# Shaping a minibinder for a nucleotidyltransferase substrate binding protein

Our target is a nucleotidyltransferase substrate binding protein from Cyclobacteriaceae, or possibly one domain of it.

Target sequence: MKKTSISYTVSFERFRAALEDLREMTERAKAKGLLETQRQEIVQAFESTHDLALETMNGYFQAQGRAPFSGSRDTTVEAFNEDLIDDGQGWLDMIIFRIKYNPLYPGDYLGSLSDSVVKKYITLLGNFERNFQNKAGS

Starting 68-residue minibinder: QESLEERFERFLRDLSFVGDFSREQRRQLRRIFREFMENPDQSDETRRRFFRRVLEVLFGEEFAERYQ

The target's site includes a helix bearing I95, I96 and I99, flanked by S70 to R73 and by a loop from N102 to P106. Every structure and binding effect here is a computed estimate that experiments would have to confirm. Each step edits the binder's parent sequence, meaning the best design so far.

## 1. F51E

Does F51E sacrifice binding strength? Yes, predicted strength falls. In binder helix 3, F51 rests against the target's I96, K100 and Y105, whereas glutamate reaches only L104. A charge probably suits this largely nonpolar patch poorly, and we keep F51.

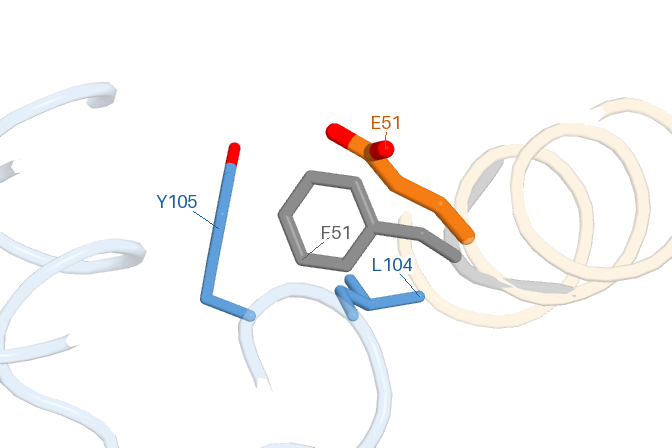
F51E near target L104 and Y105, with the old binder overlaid on the new pose (old side chain gray, new orange, target blue). Only one of the repeated predictions is pictured each time, with dashes for its possible hydrogen bonds; only those that persist from model to model count as bonds in the text.

## 2. F17W+R47K+V54L

Compared with the parent sequence, does F17W+R47K+V54L improve binding? No, predicted binding declines. Tryptophan loses the phenylalanine's contacts with target H50 and L54, lysine gives up arginine's hold on target P103 and P106, and leucine only grazes the surface. We cannot single out a culprit, and all three are dropped.

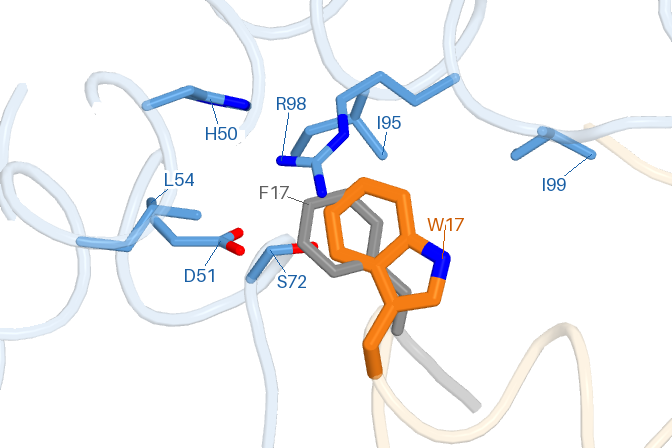
F17W among target H50, L54, S72, I95 and R98.

## 3. F50L

Would F50L be preferred over the parent sequence? No, neither is predicted to bind better. Leucine gives up most of the ring's packing against target L104 and Y105, while binder F36 picks up target P103, perhaps compensating. F50 stays.

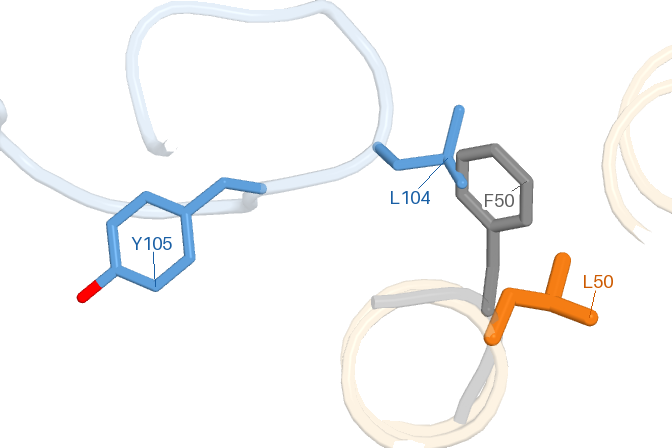
F50L beside target L104 and Y105.

## 4. V18R

What does V18R do to affinity? It lowers it in the model. In binder helix 1, V18 pairs its backbone with target S72 and R73 and leans on I99. Arginine instead forms a salt bridge with target E55, and binder F17 also loses its hydrogen bonds to S72. The ion pair apparently cannot replace that pairing, so valine stays.

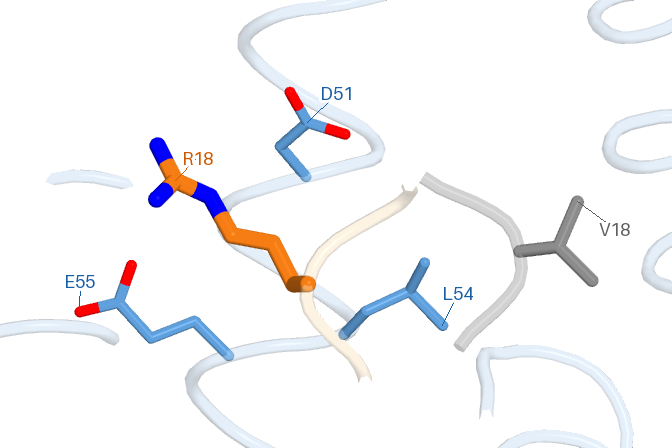
V18R near target D51, L54 and E55, with the old binder overlaid on the new pose.

## 5. D14P

Does D14P cost binding strength? No, predicted strength improves, and the edit is carried forward. Both residues merely brush target I99 and N102 from binder helix 1, so the contacts do not explain the gain. Removing a negative charge is one possibility.

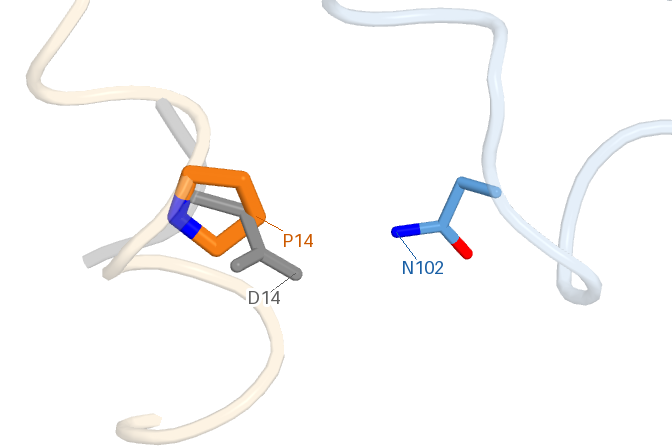
D14P beside target N102.

## 6. F36W+D44K+F51Y

Does F36W+D44K+F51Y improve on the parent sequence? No, computed binding declines, and the set is dropped. Position 36 loses its faint touch on target L104, and position 44 leaves target P106. Tyrosine meets target P103 in place of I96, K100 and Y105. That recalls step 1, though its share of the loss is unknown.

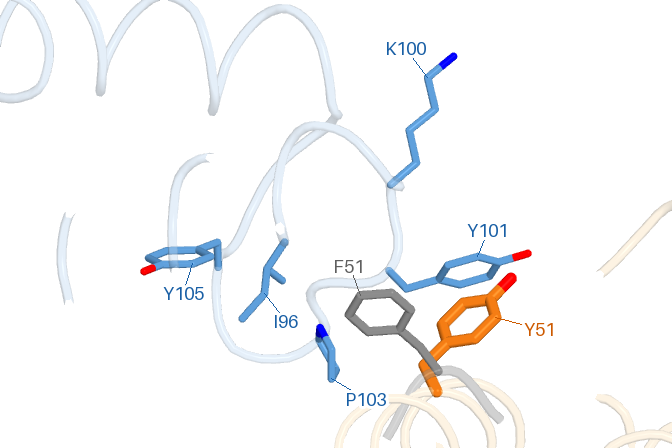
F51Y with target I96, K100, P103 and Y105.

## 7. P14K

Would we prefer P14K for engaging the target? Yes, it is predicted to bind better, and it joins the parent sequence. Where proline hardly made contact, lysine forms a salt bridge with target E47 and a hydrogen bond to the backbone of target Y101. An acidic neighbor could also explain why aspartate fared worse than proline. Meanwhile, binder F17 trades target H50 and L54 for I99.

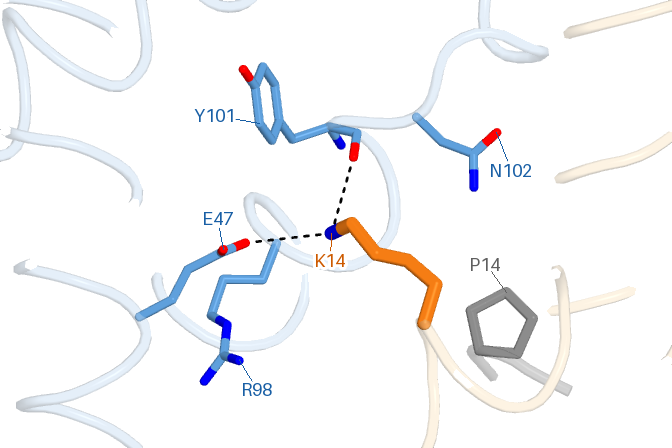
P14K with target E47, R98, Y101 and N102.

## 8. D20G

How does D20G affect affinity? It lowers predicted affinity sharply, and the parent sequence stands. This binder loop position only skims target S70 either way, so its own contacts explain little. Elsewhere, binder F17 slips from target I99 back to H50 and L54, and binder V18 loses a hydrogen bond to target S72.

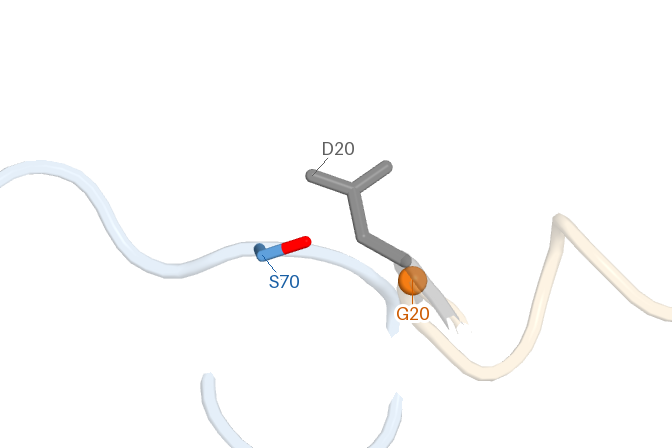
D20G near target S70, with the old binder overlaid on the new pose.

## 9. K14G+F59W+Y67L

Does K14G+F59W+Y67L sacrifice strength? No, predicted strength is about preserved, though the set is not adopted. Glycine forfeits the bridge to target E47, and tryptophan exchanges target I96 and I99 for I95. In binder helix 4, leucine loses tyrosine's hydrogen bond to target Q89 but nestles against I96, K100 and Y105, while binder R66 gains a salt bridge with target D93. Gains and losses may cancel.

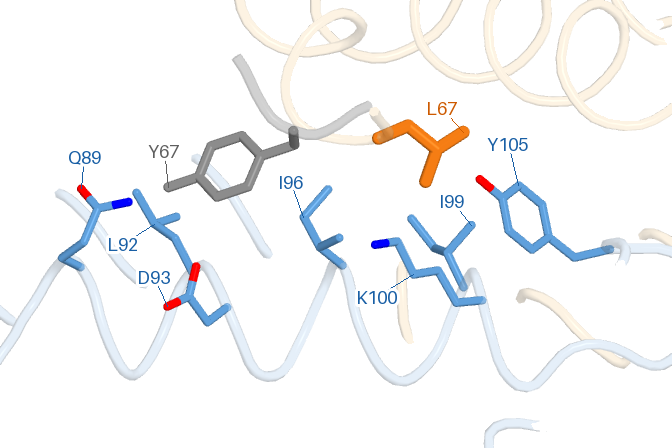
Y67L among target Q89, D93, I96, K100 and Y105.

## 10. Q68W

Set beside the parent sequence, does Q68W bind better? No, modelled binding is on a par. The binder's terminal glutamine has no lasting contact, while tryptophan lies against target K100 and Y105. The added contact brings no evident benefit, and Q68 stays.

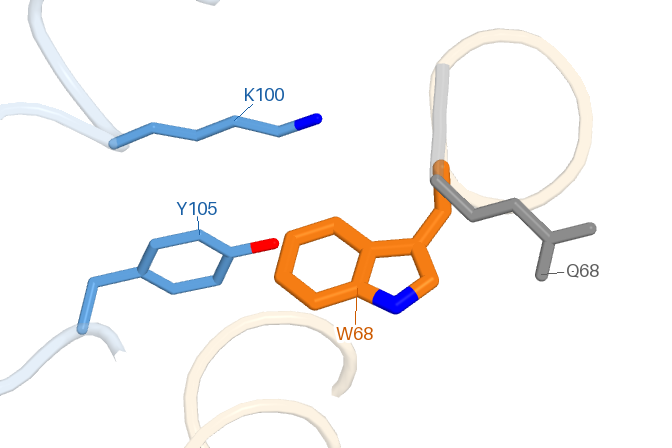
Q68W beside target K100 and Y105.

## 11. F59I

Would F59I be the preferred variant? No, the parent sequence is expected to bind better and is retained. From binder helix 3, F59 spans target R73, I96 and I99. Isoleucine keeps the backbone hydrogen bond to R73 but packs against I96 alone, and binder K14 loses its bond to target Y101. Either loss may contribute.

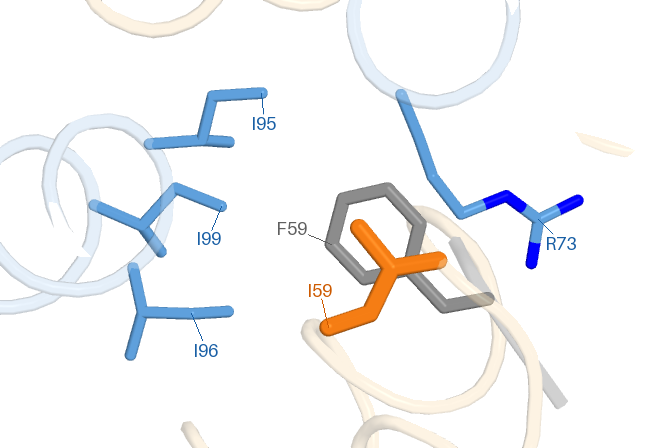
F59I with target R73, I95, I96 and I99.

## 12. K14I+F51H+Y67D

What does K14I+F51H+Y67D do to affinity? Computed affinity drops steeply, and the set is discarded. The pose shifts: isoleucine cannot bridge to target E47, histidine hydrogen-bonds to target Y105 but leaves I99 and L104, and aspartate scarcely reaches target I96, which tyrosine covered. Lost nonpolar packing and the lost ion pair may both matter.

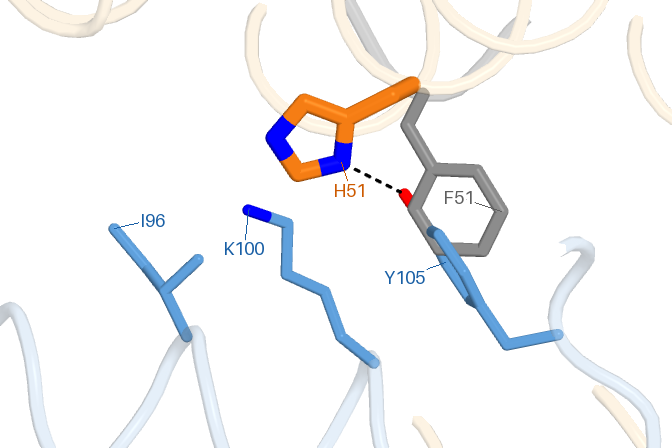
F51H near target I96, K100 and Y105, with the old binder overlaid on the new pose.

## 13. V18M

Does V18M give up binding strength? Yes, predicted strength falls, so V18 remains. Methionine keeps target I99 and adds I95, but loses part of valine's hydrogen bonding to target S72. Together with step 4, this suggests that long side chains disturb the close backbone fit.

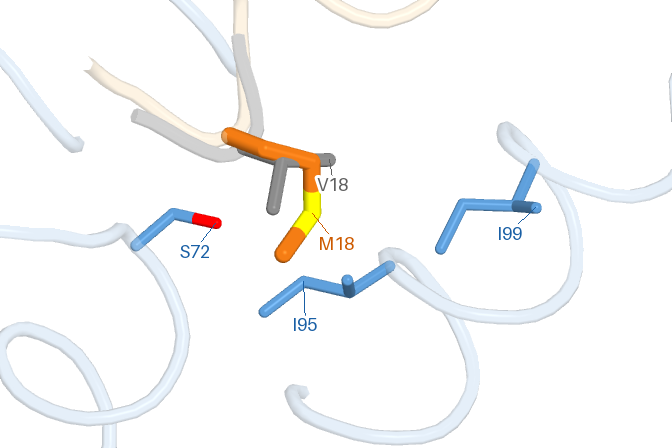
V18M with target S72, I95 and I99.

## 14. K14D+D20E+L55I

Against the parent sequence, does K14D+D20E+L55I improve binding? No, predicted binding declines greatly, and none is kept. Aspartate removes the bridge to target E47 and may repel it. Glutamate settles against target S70, and position 55 moves from target I99 to I96. The charge reversal is a plausible cause, but it is not isolated here.

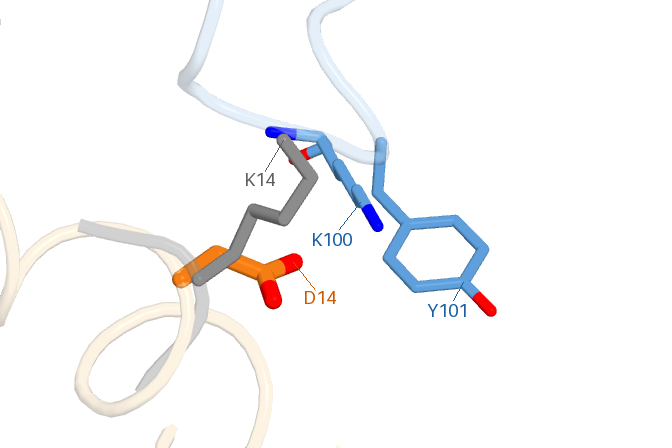
K14D near target K100 and Y101, with the old binder overlaid on the new pose.

## 15. Y67F

Would Y67F be preferred over the parent sequence? No, neither has a predicted edge, so the edit is left behind. Removing the hydroxyl ends the hydrogen bond to target Q89, while the ring's packing extends from target I96 to I99, K100 and Y105. The exchange appears roughly even.

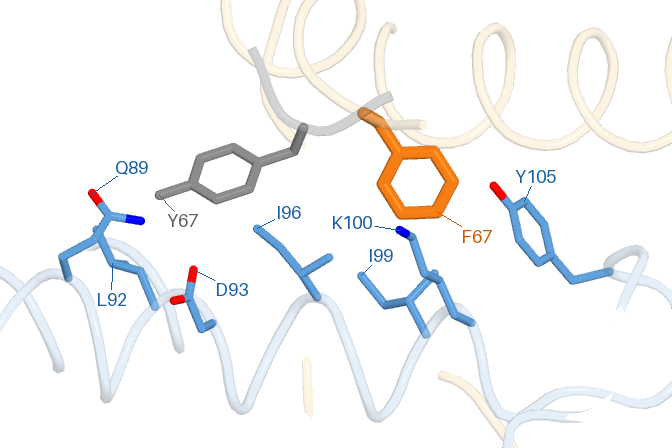
Y67F among target Q89, I96, I99, K100 and Y105.

## 16. D20G+F59H+Y67L

What does D20G+F59H+Y67L do to affinity? It raises predicted affinity, and all three enter the parent sequence. Glycine pairs backbone to backbone with target S70, which aspartate only skimmed. Histidine sits against target G71 and R73, leaving I96 and I99, both of which leucine now covers. Binder F63 and R66 also gain contact with target L92.

Recall that D20G alone did far worse, and that Y67L belonged to a neutral set. The edits seem to depend on their company, so none earns the credit alone.

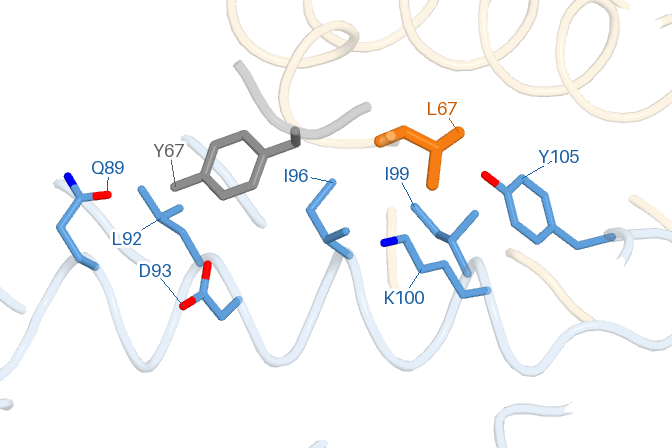
Y67L among target L92, I96, I99, K100 and Y105.

## 17. Q25K

Does Q25K sacrifice binding strength? No, computed strength improves, and we keep the edit. Neither residue makes lasting contact with the target from binder helix 2, so contacts offer no explanation. An effect on overall charge or on the binder's fold is conceivable.

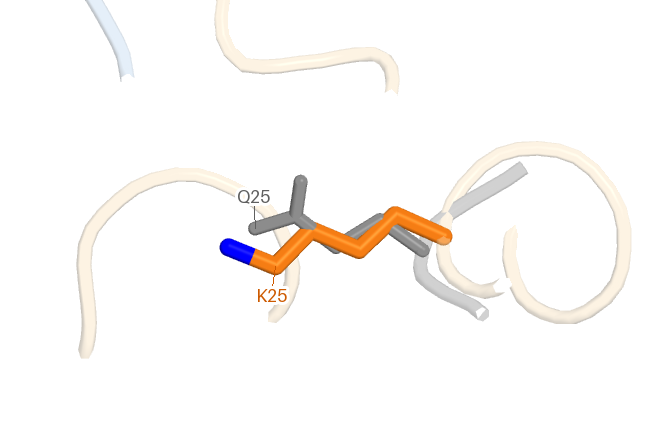
Q25K, with no target residue close enough to draw.

## 18. S16A+F50L+L58F

Does S16A+F50L+L58F bind better than the parent sequence? No, predicted binding is far weaker, and the set is dropped. None of these positions steadily touches the target beforehand, and the new phenylalanine only brushes target S70. Yet binder V18, G20 and R47 lose hydrogen bonds to target S72, S70 and L104, respectively, suggesting an indirect disturbance of the fit.

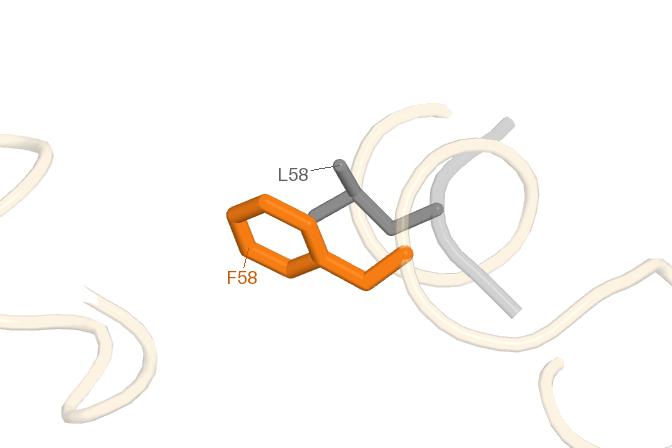
L58F, with no target residue close enough to draw.

## What does this target want?

The best design comes from step 17 and carries D14K+D20G+Q25K+F59H+Y67L relative to the start. It is predicted to bind far better, with a confidently modelled interface.

Final sequence: QESLEERFERFLRKLSFVGGFSREKRRQLRRIFREFMENPDQSDETRRRFFRRVLEVLHGEEFAERLQ

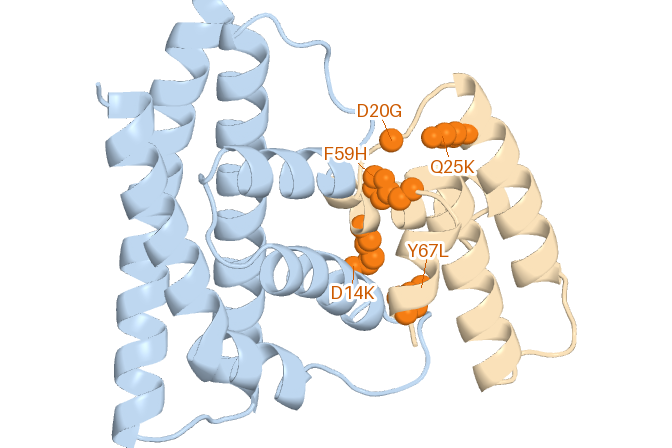
The final complex, with the target pale blue, the binder pale orange and side chains that differ from the start as orange spheres.

The predictions favor nonpolar cover over the target's I95, I96 and I99, supplied by binder F17, V18, F51, L55, F63 and L67. On one flank, they favor a compact valine at binder position 18, its backbone paired with target S72. Binder G20 extends the pairing to target S70, but is favored only alongside H59 and L67. On the other flank, binder F11, D44, R47, R48 and F51 meet the target loop at L104 to P106. Positive residues also appear to suit the binder: K14 can reach target E47, although that bridge is not among the final contacts, R66 pairs with target D93, and K25 helps for reasons unknown.

The predictions disfavor long side chains at binder position 18, an acid at 14 or 51, and isoleucine at 59. Polar rings at 51 and aspartate at 67 are also suspect, though they appear only in combinations.